The binder, an antibody Fv, covers a largely nonpolar surface of a bacterial tRNA synthetase RNA-binding protein. The surface is formed by a short helix rich in alanine, the loop leading into it and the strand that follows.

Target sequence: MTVAPASVRVDAWLWAVRVFKTRSAATAACRAGHVKIDGTSVKAAQPVRPGQRVTVRRPGHEQVLEVVQLLTKRVGAPVAAAAYVDHSPPPPPALHAAVPRRDRGAGRPTKKDRREMDRLRGL

Starting Fv: VH: EVQLVESGGGLVQPGGSLRLSCAASGFSYEIILMHWVRQAPGKGLEWVASIIYHTDATSYADSVKGRFTISADTSKNTAYLQMNSLRAEDTAVYYCARSDLSPELANGFFAYWGQGTLVTVSS VL: DIQMTQSPSSLSASVGDRVTITCRASQSVSNDLAWYQQKPGKAPKLLIYSASKLQSGVPSRFSGSRSGTDFTLTISSLQPEDFATYYCQQANGFPITFGQGTKVEIK

Predicted starting complex, target first:
């Protein structure tokens, strides 16, 4: 039985499990405040431990990863997937309940647009 | 020692369903990837699906997405492949395989294989 | 998807010959490549993992190497029991993919 690494920096771990393509991209995300551990923004050098939840903010969604295995080197996708539990919410649908776009130049919605807005509101 | 035994193969009509089982014994690691790999008569190996026992994360080949479901029951040390909407091209020997992970070097290759179970999809 | 192109499709060789089989990945797979041996009617057997590491119980006449996206399985001195089909397999990304196979026949 081999000894697991004692600690690994969050930026290195995110790169190792293929959340970021490069180590520098992972470091930059930490510096930009896009990475949290257990709800707290962290510096790139912050160590992670098994059982912690690492949150990575993405455009339009979040990744939420519970650490299972510490890795110090980048691994293939099947092995990376085994190193965490993915608690990420699904991305939002491509469209959401928003007022449909109207024709250019018209100030009020058409009959079709009103029917669609009523449907989205549940009327 | 690790043993993998597949069962549940047989003859089925197109559009039918089968459930394959892979009974495993001799587990000694907490992080286990189980896979289904198939081989059509006279053809090469094709990966079908994988499941990570400790996270329930799954992955599927495009050829089976939406039709096949991999699952596991850890209390019985058994993985399953539910095959729905079967087609003639699904005719193959189905192997289950296991990847063990090393904490030092993650090692997601197919070290253990069952002997296979034949699925024939024919009118 | 990562395609694994394996060559040759088949070969014939005499006992004692040095045999090489190649596998090319369509993109980098790092060292995430394995080689398997399969005999008729049997499950595949892992020979080489991580491109060049010998699996326990596998004879030392088998070896693997990598140059970029090109991978080679070598049998330094072919034995009669090495009649089989050999497959490469990448584990760098999903979907997991295999080469098409190389059948080795003993003259």
């Amino acid at each position: 039985m081999t000894v697991a690494p004692a600690s690994v920096r969050v930026d290195a771990w995110l790169w190792a499990v293929r959340v970021f393509k490069t180590r520098s991209a992972a470091t930059a995300a930490c510096r930009a405040g896009h990475v949290k551990i257990d709800g707290t923004s962290v510096k790139a050098a912050q160590p992670v431990r098994p059982g912690q939840r690492v949150t990575v903010r993405r455009p339009g969604h979040e990744q939420v990863l519970e650490v299972v295995q510490l890795l110090t080197k980048r691994v293939g996708a099947p092995v990376a997937a085994a190193a965490y539990v993915d608690h990420s919410p699904p991305p939002p649908p491509a469209l959401h309940a928003a007022v449909p776009r109207r024709d250019r130049g018209a100030g009020r919605p058409t009959k079709k647009d009103r029917r669609e807005m009523d449907r989205l509101r549940g009327l | 020692e690790v043993q993998l035994v597949e069962s549940g193969g047989g003859l089925v009509q197109p559009g039918g369903s089968l459930r394959l089982s892979c009974a495993a014994s001799g587990f000694s690691y907490e992080i286990i990837l189980m896979h289904w790999v198939r081989q059509a008569p006279g053809k090469g190996l094709e990966w079908v699906a994988s499941i990570i026992y400790h996270t329930d994360a799954t992955s599927y080949a495009d050829s089976v997405k939406g039709r096949f479901t991999i699952s596991a029951d850890t209390s019985k040390n058994t993985a399953y492949l539910q095959m729905n909407s079967l087609r003639a091209e699904d005719t193959a020997v189905y192997y289950c395989a296991r990847s063990d992970l090393s904490p030092e070097l993650a090692n997601g290759f197919f070290a253990y294989w069952g002997q296979g179970t034949l699925v024939t999809v024919s009118s | 998807d990562i395609q694994m192109t394996q060559s040759p499709s088949s070969l014939s060789a005499s006992v004692g010959d040095r045999v090489t089989i190649t596998c090319r990945a369509s993109q980098s797979v790092s060292n995430d490549l394995a080689w398997y041996q399969q005999k008729p009617g049997k499950a595949p057997k892992l020979l080489i993992y991580s491109a060049s590491k010998l699996q326990s119980g596998v004879p030392s006449r088998f070896s693997g190497s990598r140059s970029g996206t090109d991978f080679t399985l070598t049998i330094s001195s072919l034995q009669p029991e090495d009649f089989a089909t050999y497959y490469c397999q990448q584990a760098n990304g999903f979907p997991i993919t295999f080469g098409q196979g190389t059948k080795v026949e003993i003259k």

All structures and binding outcomes described here are computed, and none has been tested by experiment. Binder residues carry the prefix H: (heavy chain) or L: (light chain), and target residues have none. Numbering is sequential along each chain and follows no antibody scheme. The parent is the best design so far, initially the starting Fv.

Design 1 is H:L33I/L:D32H/L:N92D. In the parent, H:Leu33 lies against Pro78, L:Asp32 grazes Val75 and Gly76, and L:Asn92 forms a backbone-to-backbone hydrogen bond with Ala77. Predicted affinity increases, and this design becomes the parent. H:Ile33 reaches Ala82 as well as Pro78. L:His32 rests on Val75 and Gly76 and hydrogen-bonds to the Arg74 backbone, while L:Asp92 keeps the Ala77 bond and adds a salt bridge with Arg18. Fuller packing and charge pairing may both contribute, but their effects cannot be separated.

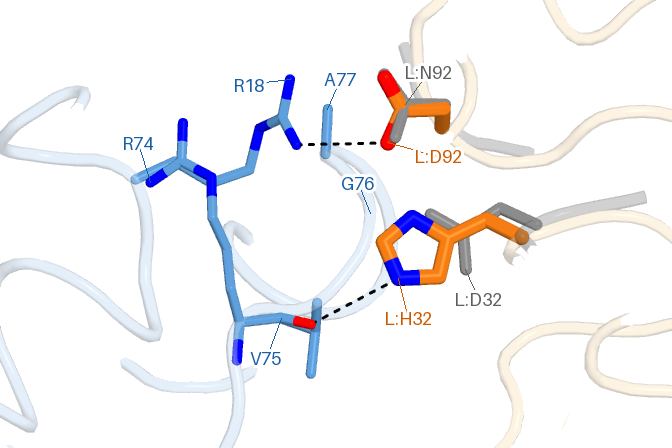
L:N92D and L:D32H beside Arg18 and Arg74 to Ala77, with old side chains in gray, new ones in orange and target residues in blue. Dashes in these pictures mark polar contacts in a single prediction; the discussion ignores those that don't recur across predictions.

Design 2 carries H:I31L, at a CDR-H1 residue that contacts Gln69. The substitution is predicted to be neutral and is not kept. The pose shifts, and the leucine only brushes Val68, which suggests that the isoleucine's contact with Gln69 contributes little.

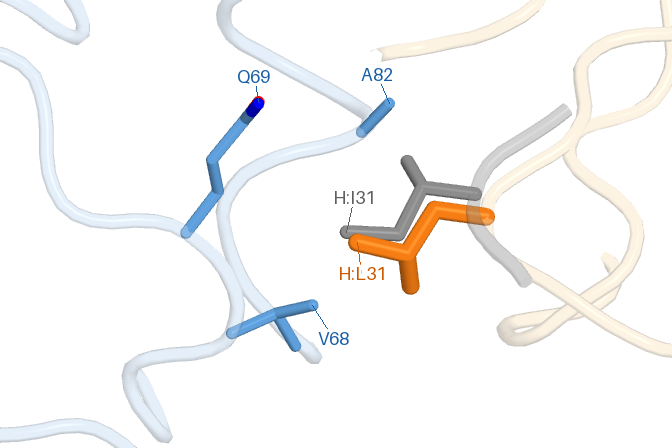
H:I31L with Val68, Gln69 and Ala82.

Design 3 combines H:I31F/L:F94W/L:I96T. H:Ile31 touches Gln69, while in CDR-L3, L:Phe94 covers Ala77 and Pro78 and L:Ile96 also meets Pro78. Predicted binding is greatly reduced, and the parent stands. No reliable pose emerges. A larger ring and a smaller, polar neighbor could spoil the fit around Pro78, although the phenylalanine at H:31 may also be responsible.

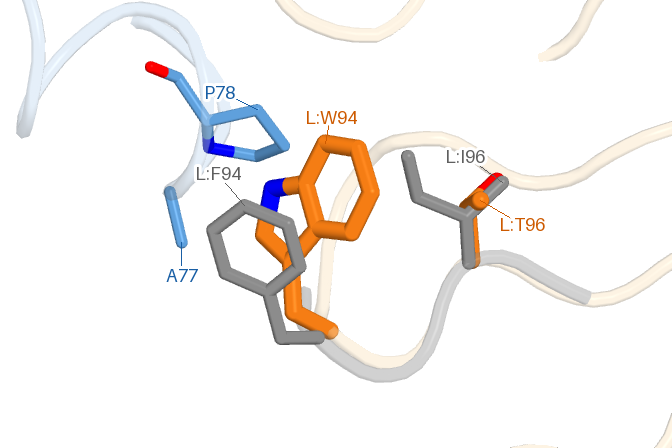
L:F94W and L:I96T placed on the parent's pose, near Ala77 and Pro78.

Design 4 is H:H54V/L:H32T/L:D92W. H:His54 lies against Val68 and Ala82 and hydrogen-bonds to the Ala82 backbone. L:His32 contacts Arg74 to Gly76, and L:Asp92 engages Arg18 and Ala77. The set is expected to hurt severely and is discarded. The complex cannot be modelled with confidence. Valine cannot form a side-chain hydrogen bond and tryptophan cannot form a salt bridge, so lost polar contacts are a plausible cause.

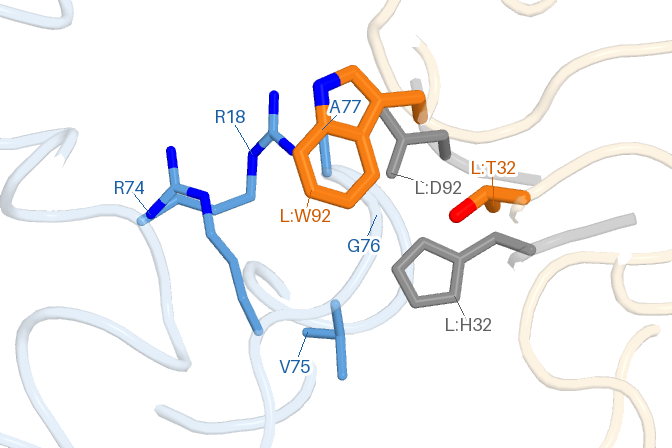
L:D92W and L:H32T with Arg18 and Arg74 to Ala77.

Design 5 makes the single substitution L:H32N, replacing the ring that sits on Val75 and Gly76 and bonds to the Arg74 backbone. Predicted binding is essentially unchanged, and histidine stays. Asparagine loses the hydrogen bond and only skims Val75 and Gly76. The histidine's contacts therefore appear dispensable, and are unlikely to account alone for the predicted gain in design 1.

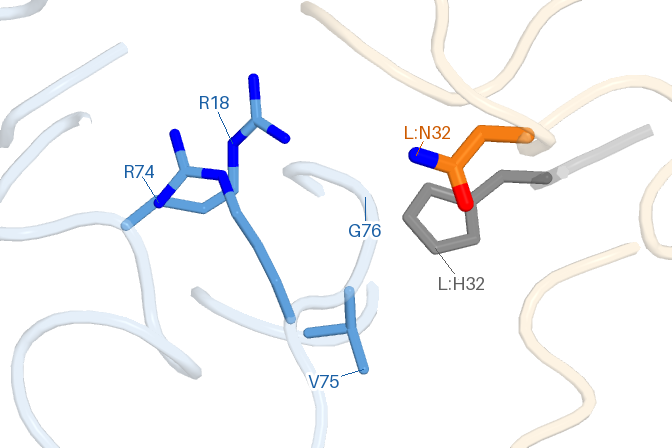
L:H32N with Arg18, Arg74, Val75 and Gly76.

Design 6 introduces L:A91W/L:I96M. L:Ala91 makes slight contact with Gly76, Ala77 and Pro78, and L:Ile96 leans on Pro78. The pair is predicted to be neutral, so neither is adopted. In a shifted pose, the tryptophan settles against Gly76 and Val79, and the methionine maintains the Pro78 contact. The added bulk seems to be accommodated without net benefit.

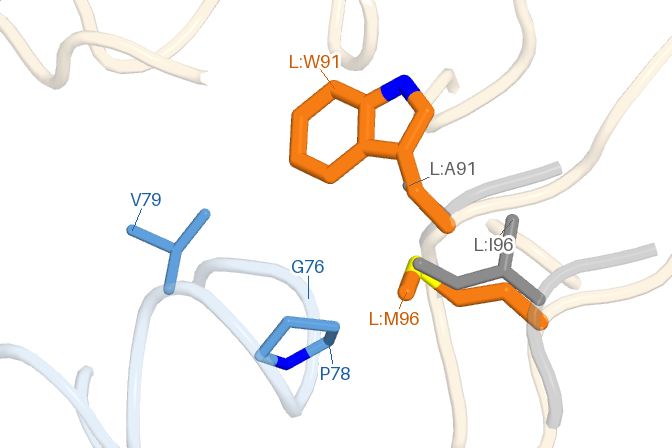
L:A91W and L:I96M with Gly76, Pro78 and Val79.

Design 7 is H:I31Q/H:I33F/L:G93M. H:Ile31 contacts Gln69, H:Ile33 spans Pro78 and Ala82, and L:Gly93 lightly touches Ala77 and Pro78. Predicted affinity decreases sharply, and the parent is retained. There is no dependable pose to inspect. Two of the substitutions add volume next to Pro78, so crowding is possible, though this design alone cannot locate the problem.

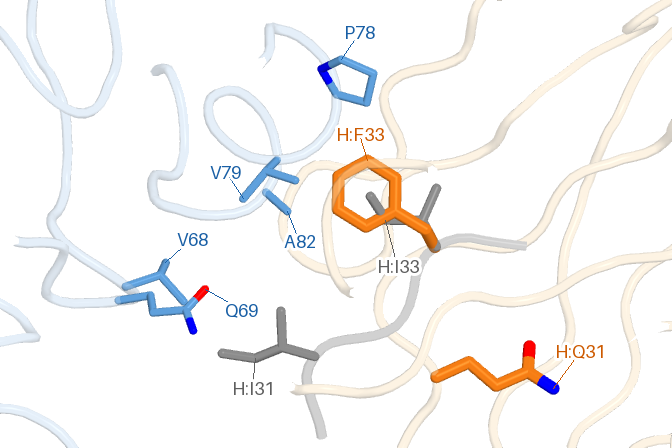
H:I33F and H:I31Q placed on the parent's pose, near Val68, Gln69, Pro78, Val79 and Ala82.

Design 8 pairs H:G108W/L:G93T. Both glycines lie at the margin of contact, H:Gly108 with Val79 and L:Gly93 with Ala77 and Pro78. The combination is predicted to be strongly deleterious and is dropped. Its placement on the target is uncertain. Tryptophan may not fit so close to the helix, or either loop may be unable to hold its shape with the new residue.

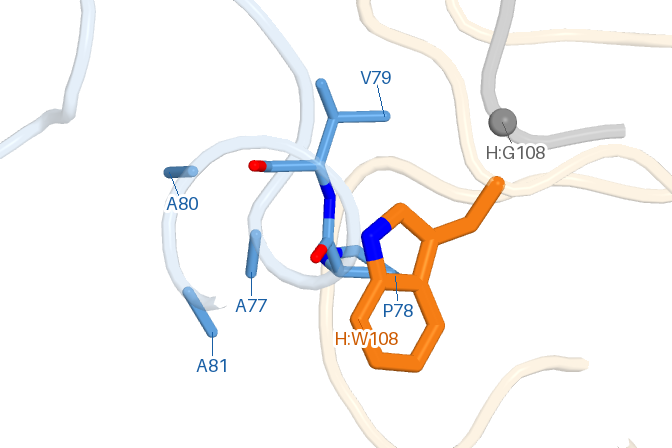
H:G108W placed on the parent's pose, beside Ala77 to Ala81.

Design 9 contains only H:I33F, at the residue lying across Pro78 and Ala82. It is predicted to weaken binding greatly, and isoleucine remains. The model finds no convincing pose. Since leucine and isoleucine both fit, the space against the helix is probably too tight for an aromatic ring. This substitution would be enough to explain design 7, leaving the other two changes there unresolved.

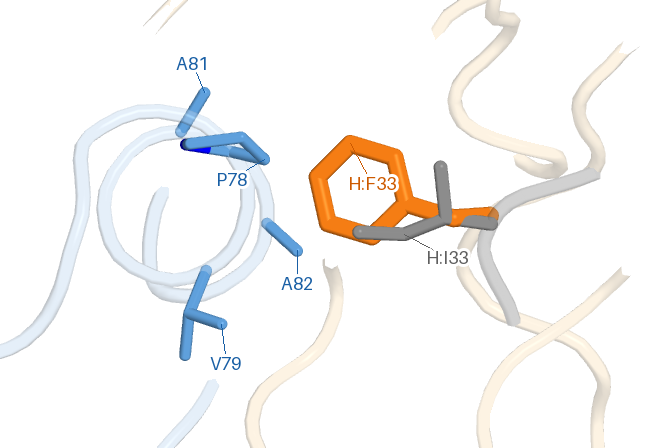
H:I33F placed on the parent's pose, near Pro78, Val79, Ala81 and Ala82.

Design 10 is H:P103I/L:H32Y. H:Pro103, in CDR-H3, rests on Ala4 near the target's N-terminus, and L:His32 lies along Arg74 to Gly76. Predicted binding is much reduced, leaving the parent in place. No well-defined complex results. Removing the proline may loosen CDR-H3, or tyrosine may be too long for a site that accepts histidine and asparagine.

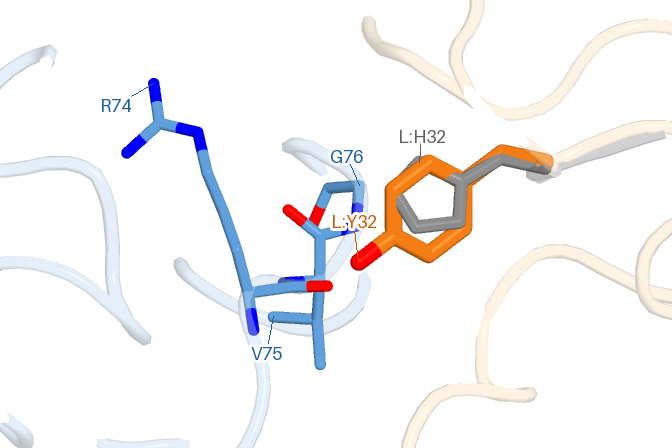
L:H32Y placed on the parent's pose, beside Arg74, Val75 and Gly76.

Design 11 carries L:G93D, at the glycine that grazes Ala77 and Pro78. The substitution is expected to help, and the design becomes the new parent. The aspartate makes only a faint contact with Ala77, which does not explain the gain. A second acidic residue in CDR-L3 may suit this arginine-rich target, although no new salt bridge is seen. Glycine is evidently not required here.

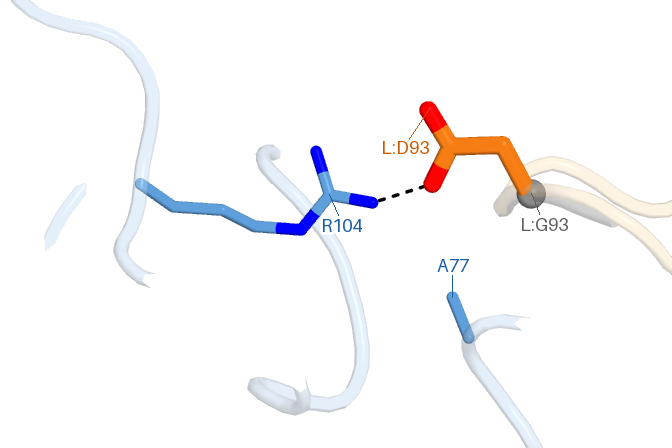
L:G93D with Ala77 and Arg104, the earlier binder overlaid on this design's pose.

Design 12 makes H:I33K, again replacing the side chain that covers Pro78 and Ala82. A large decrease in affinity is predicted, and lysine is rejected. The model cannot place the Fv reliably. A long, charged side chain would have no partner on this nonpolar patch. Together with the phenylalanine result, this suggests that the position needs a compact aliphatic residue.

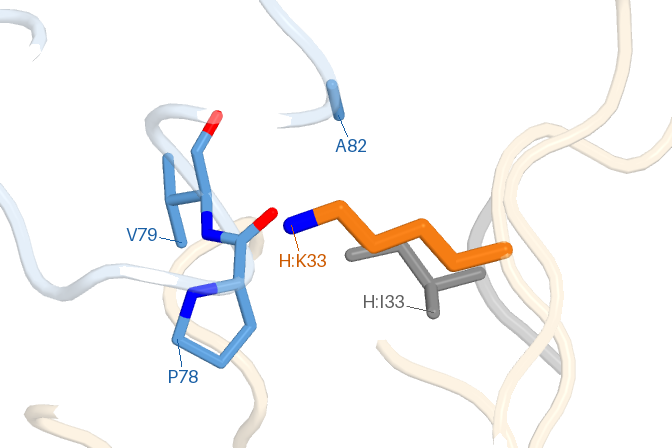
H:I33K placed on the parent's pose, near Pro78, Val79 and Ala82.

Design 13 is H:I32V/H:L105D. Neither H:Ile32 nor H:Leu105 has a persistent contact with the target. Predicted binding is improved, and both substitutions are carried forward. The pose shifts, but the new residues also lack steady contacts. The effect is presumably indirect, perhaps through loop conformation or the added negative charge, and cannot be assigned to either substitution.

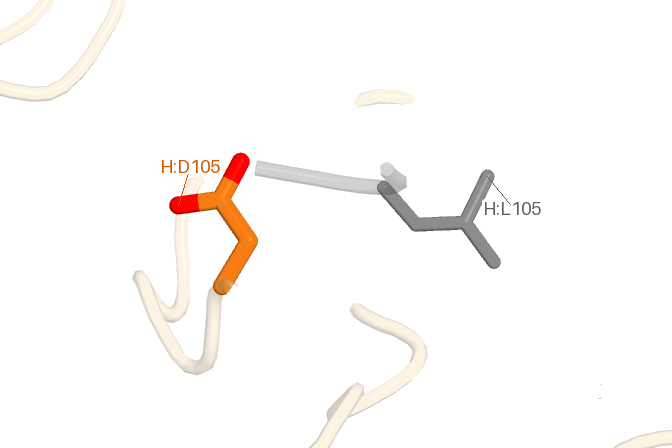
H:L105D, with the earlier binder overlaid on this design's pose and no target residue near enough to draw.

Design 14 combines H:T55S/H:A106P. H:Thr55 contacts Val85, and H:Ala106 lightly touches Leu71, Val75 and Val79. The pair is predicted to strengthen binding and is retained. Serine preserves the Val85 contact, proline lies against Gln69 and Leu71, and the pose shifts, with H:Ile31 now also reaching Val68. Proline may both add nonpolar contact and stiffen CDR-H3, though its effect is not isolated from that of the serine.

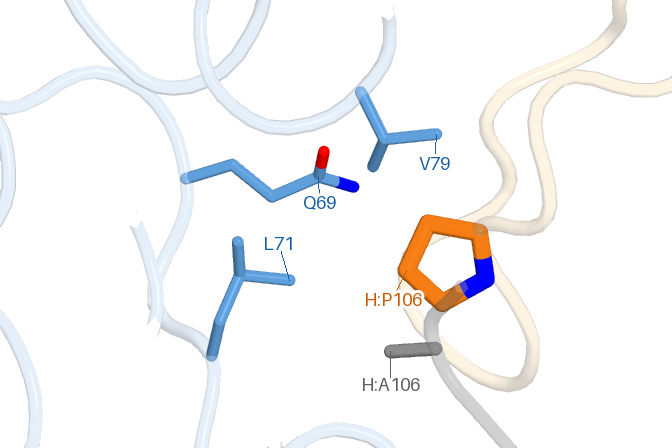
H:A106P with Gln69, Leu71 and Val79.

Design 14 is the best overall, with a confidently modelled interface and predicted binding far better than that of the starting Fv. Its accumulated substitutions are H:I32V/H:L33I/H:T55S/H:L105D/H:A106P/L:D32H/L:N92D/L:G93D.

Final Fv: VH: EVQLVESGGGLVQPGGSLRLSCAASGFSYEIVIMHWVRQAPGKGLEWVASIIYHSDATSYADSVKGRFTISADTSKNTAYLQMNSLRAEDTAVYYCARSDLSPEDPNGFFAYWGQGTLVTVSS VL: DIQMTQSPSSLSASVGDRVTITCRASQSVSNHLAWYQQKPGKAPKLLIYSASKLQSGVPSRFSGSRSGTDFTLTISSLQPEDFATYYCQQADDFPITFGQGTKVEIK

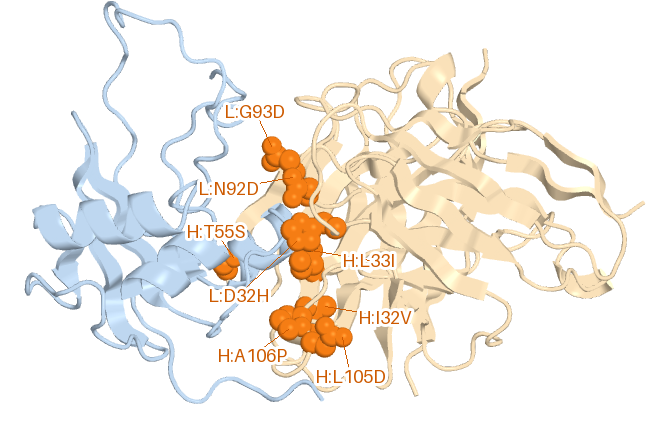
The final complex, with the target in pale blue, the binder in pale orange and side chains that differ from the start as orange spheres.

The predictions favor a close, nonpolar fit around the helix from Ala77 to Ala82. A compact aliphatic residue at H:33 covers Pro78 and Ala82, supported by L:Phe94 and L:Ile96 on Pro78, H:Ile52 on Ala81 and Ala82, and H:Leu101 on Val79. Polar contacts border this core: H:His54 bonds to the Ala82 backbone, the H:Leu101 backbone to Gln69, and L:Asp92 to Ala77 and Arg18. At the edges, H:Pro106 covers Gln69 and Leu71, while H:Pro103 and H:Glu104 meet Thr2 to Ala4. Aspartate is favored at L:93 and, with its accompanying substitutions, at L:92 and H:105. There is some latitude at H:31 (isoleucine or leucine) and L:32 (histidine or asparagine).

The clearest changes to avoid are phenylalanine and lysine at H:33. The predictions also argue, though only from combined substitutions, against tryptophan at H:108, L:92 or L:94, tyrosine at L:32, threonine at L:96, and the loss of H:His54 or H:Pro103.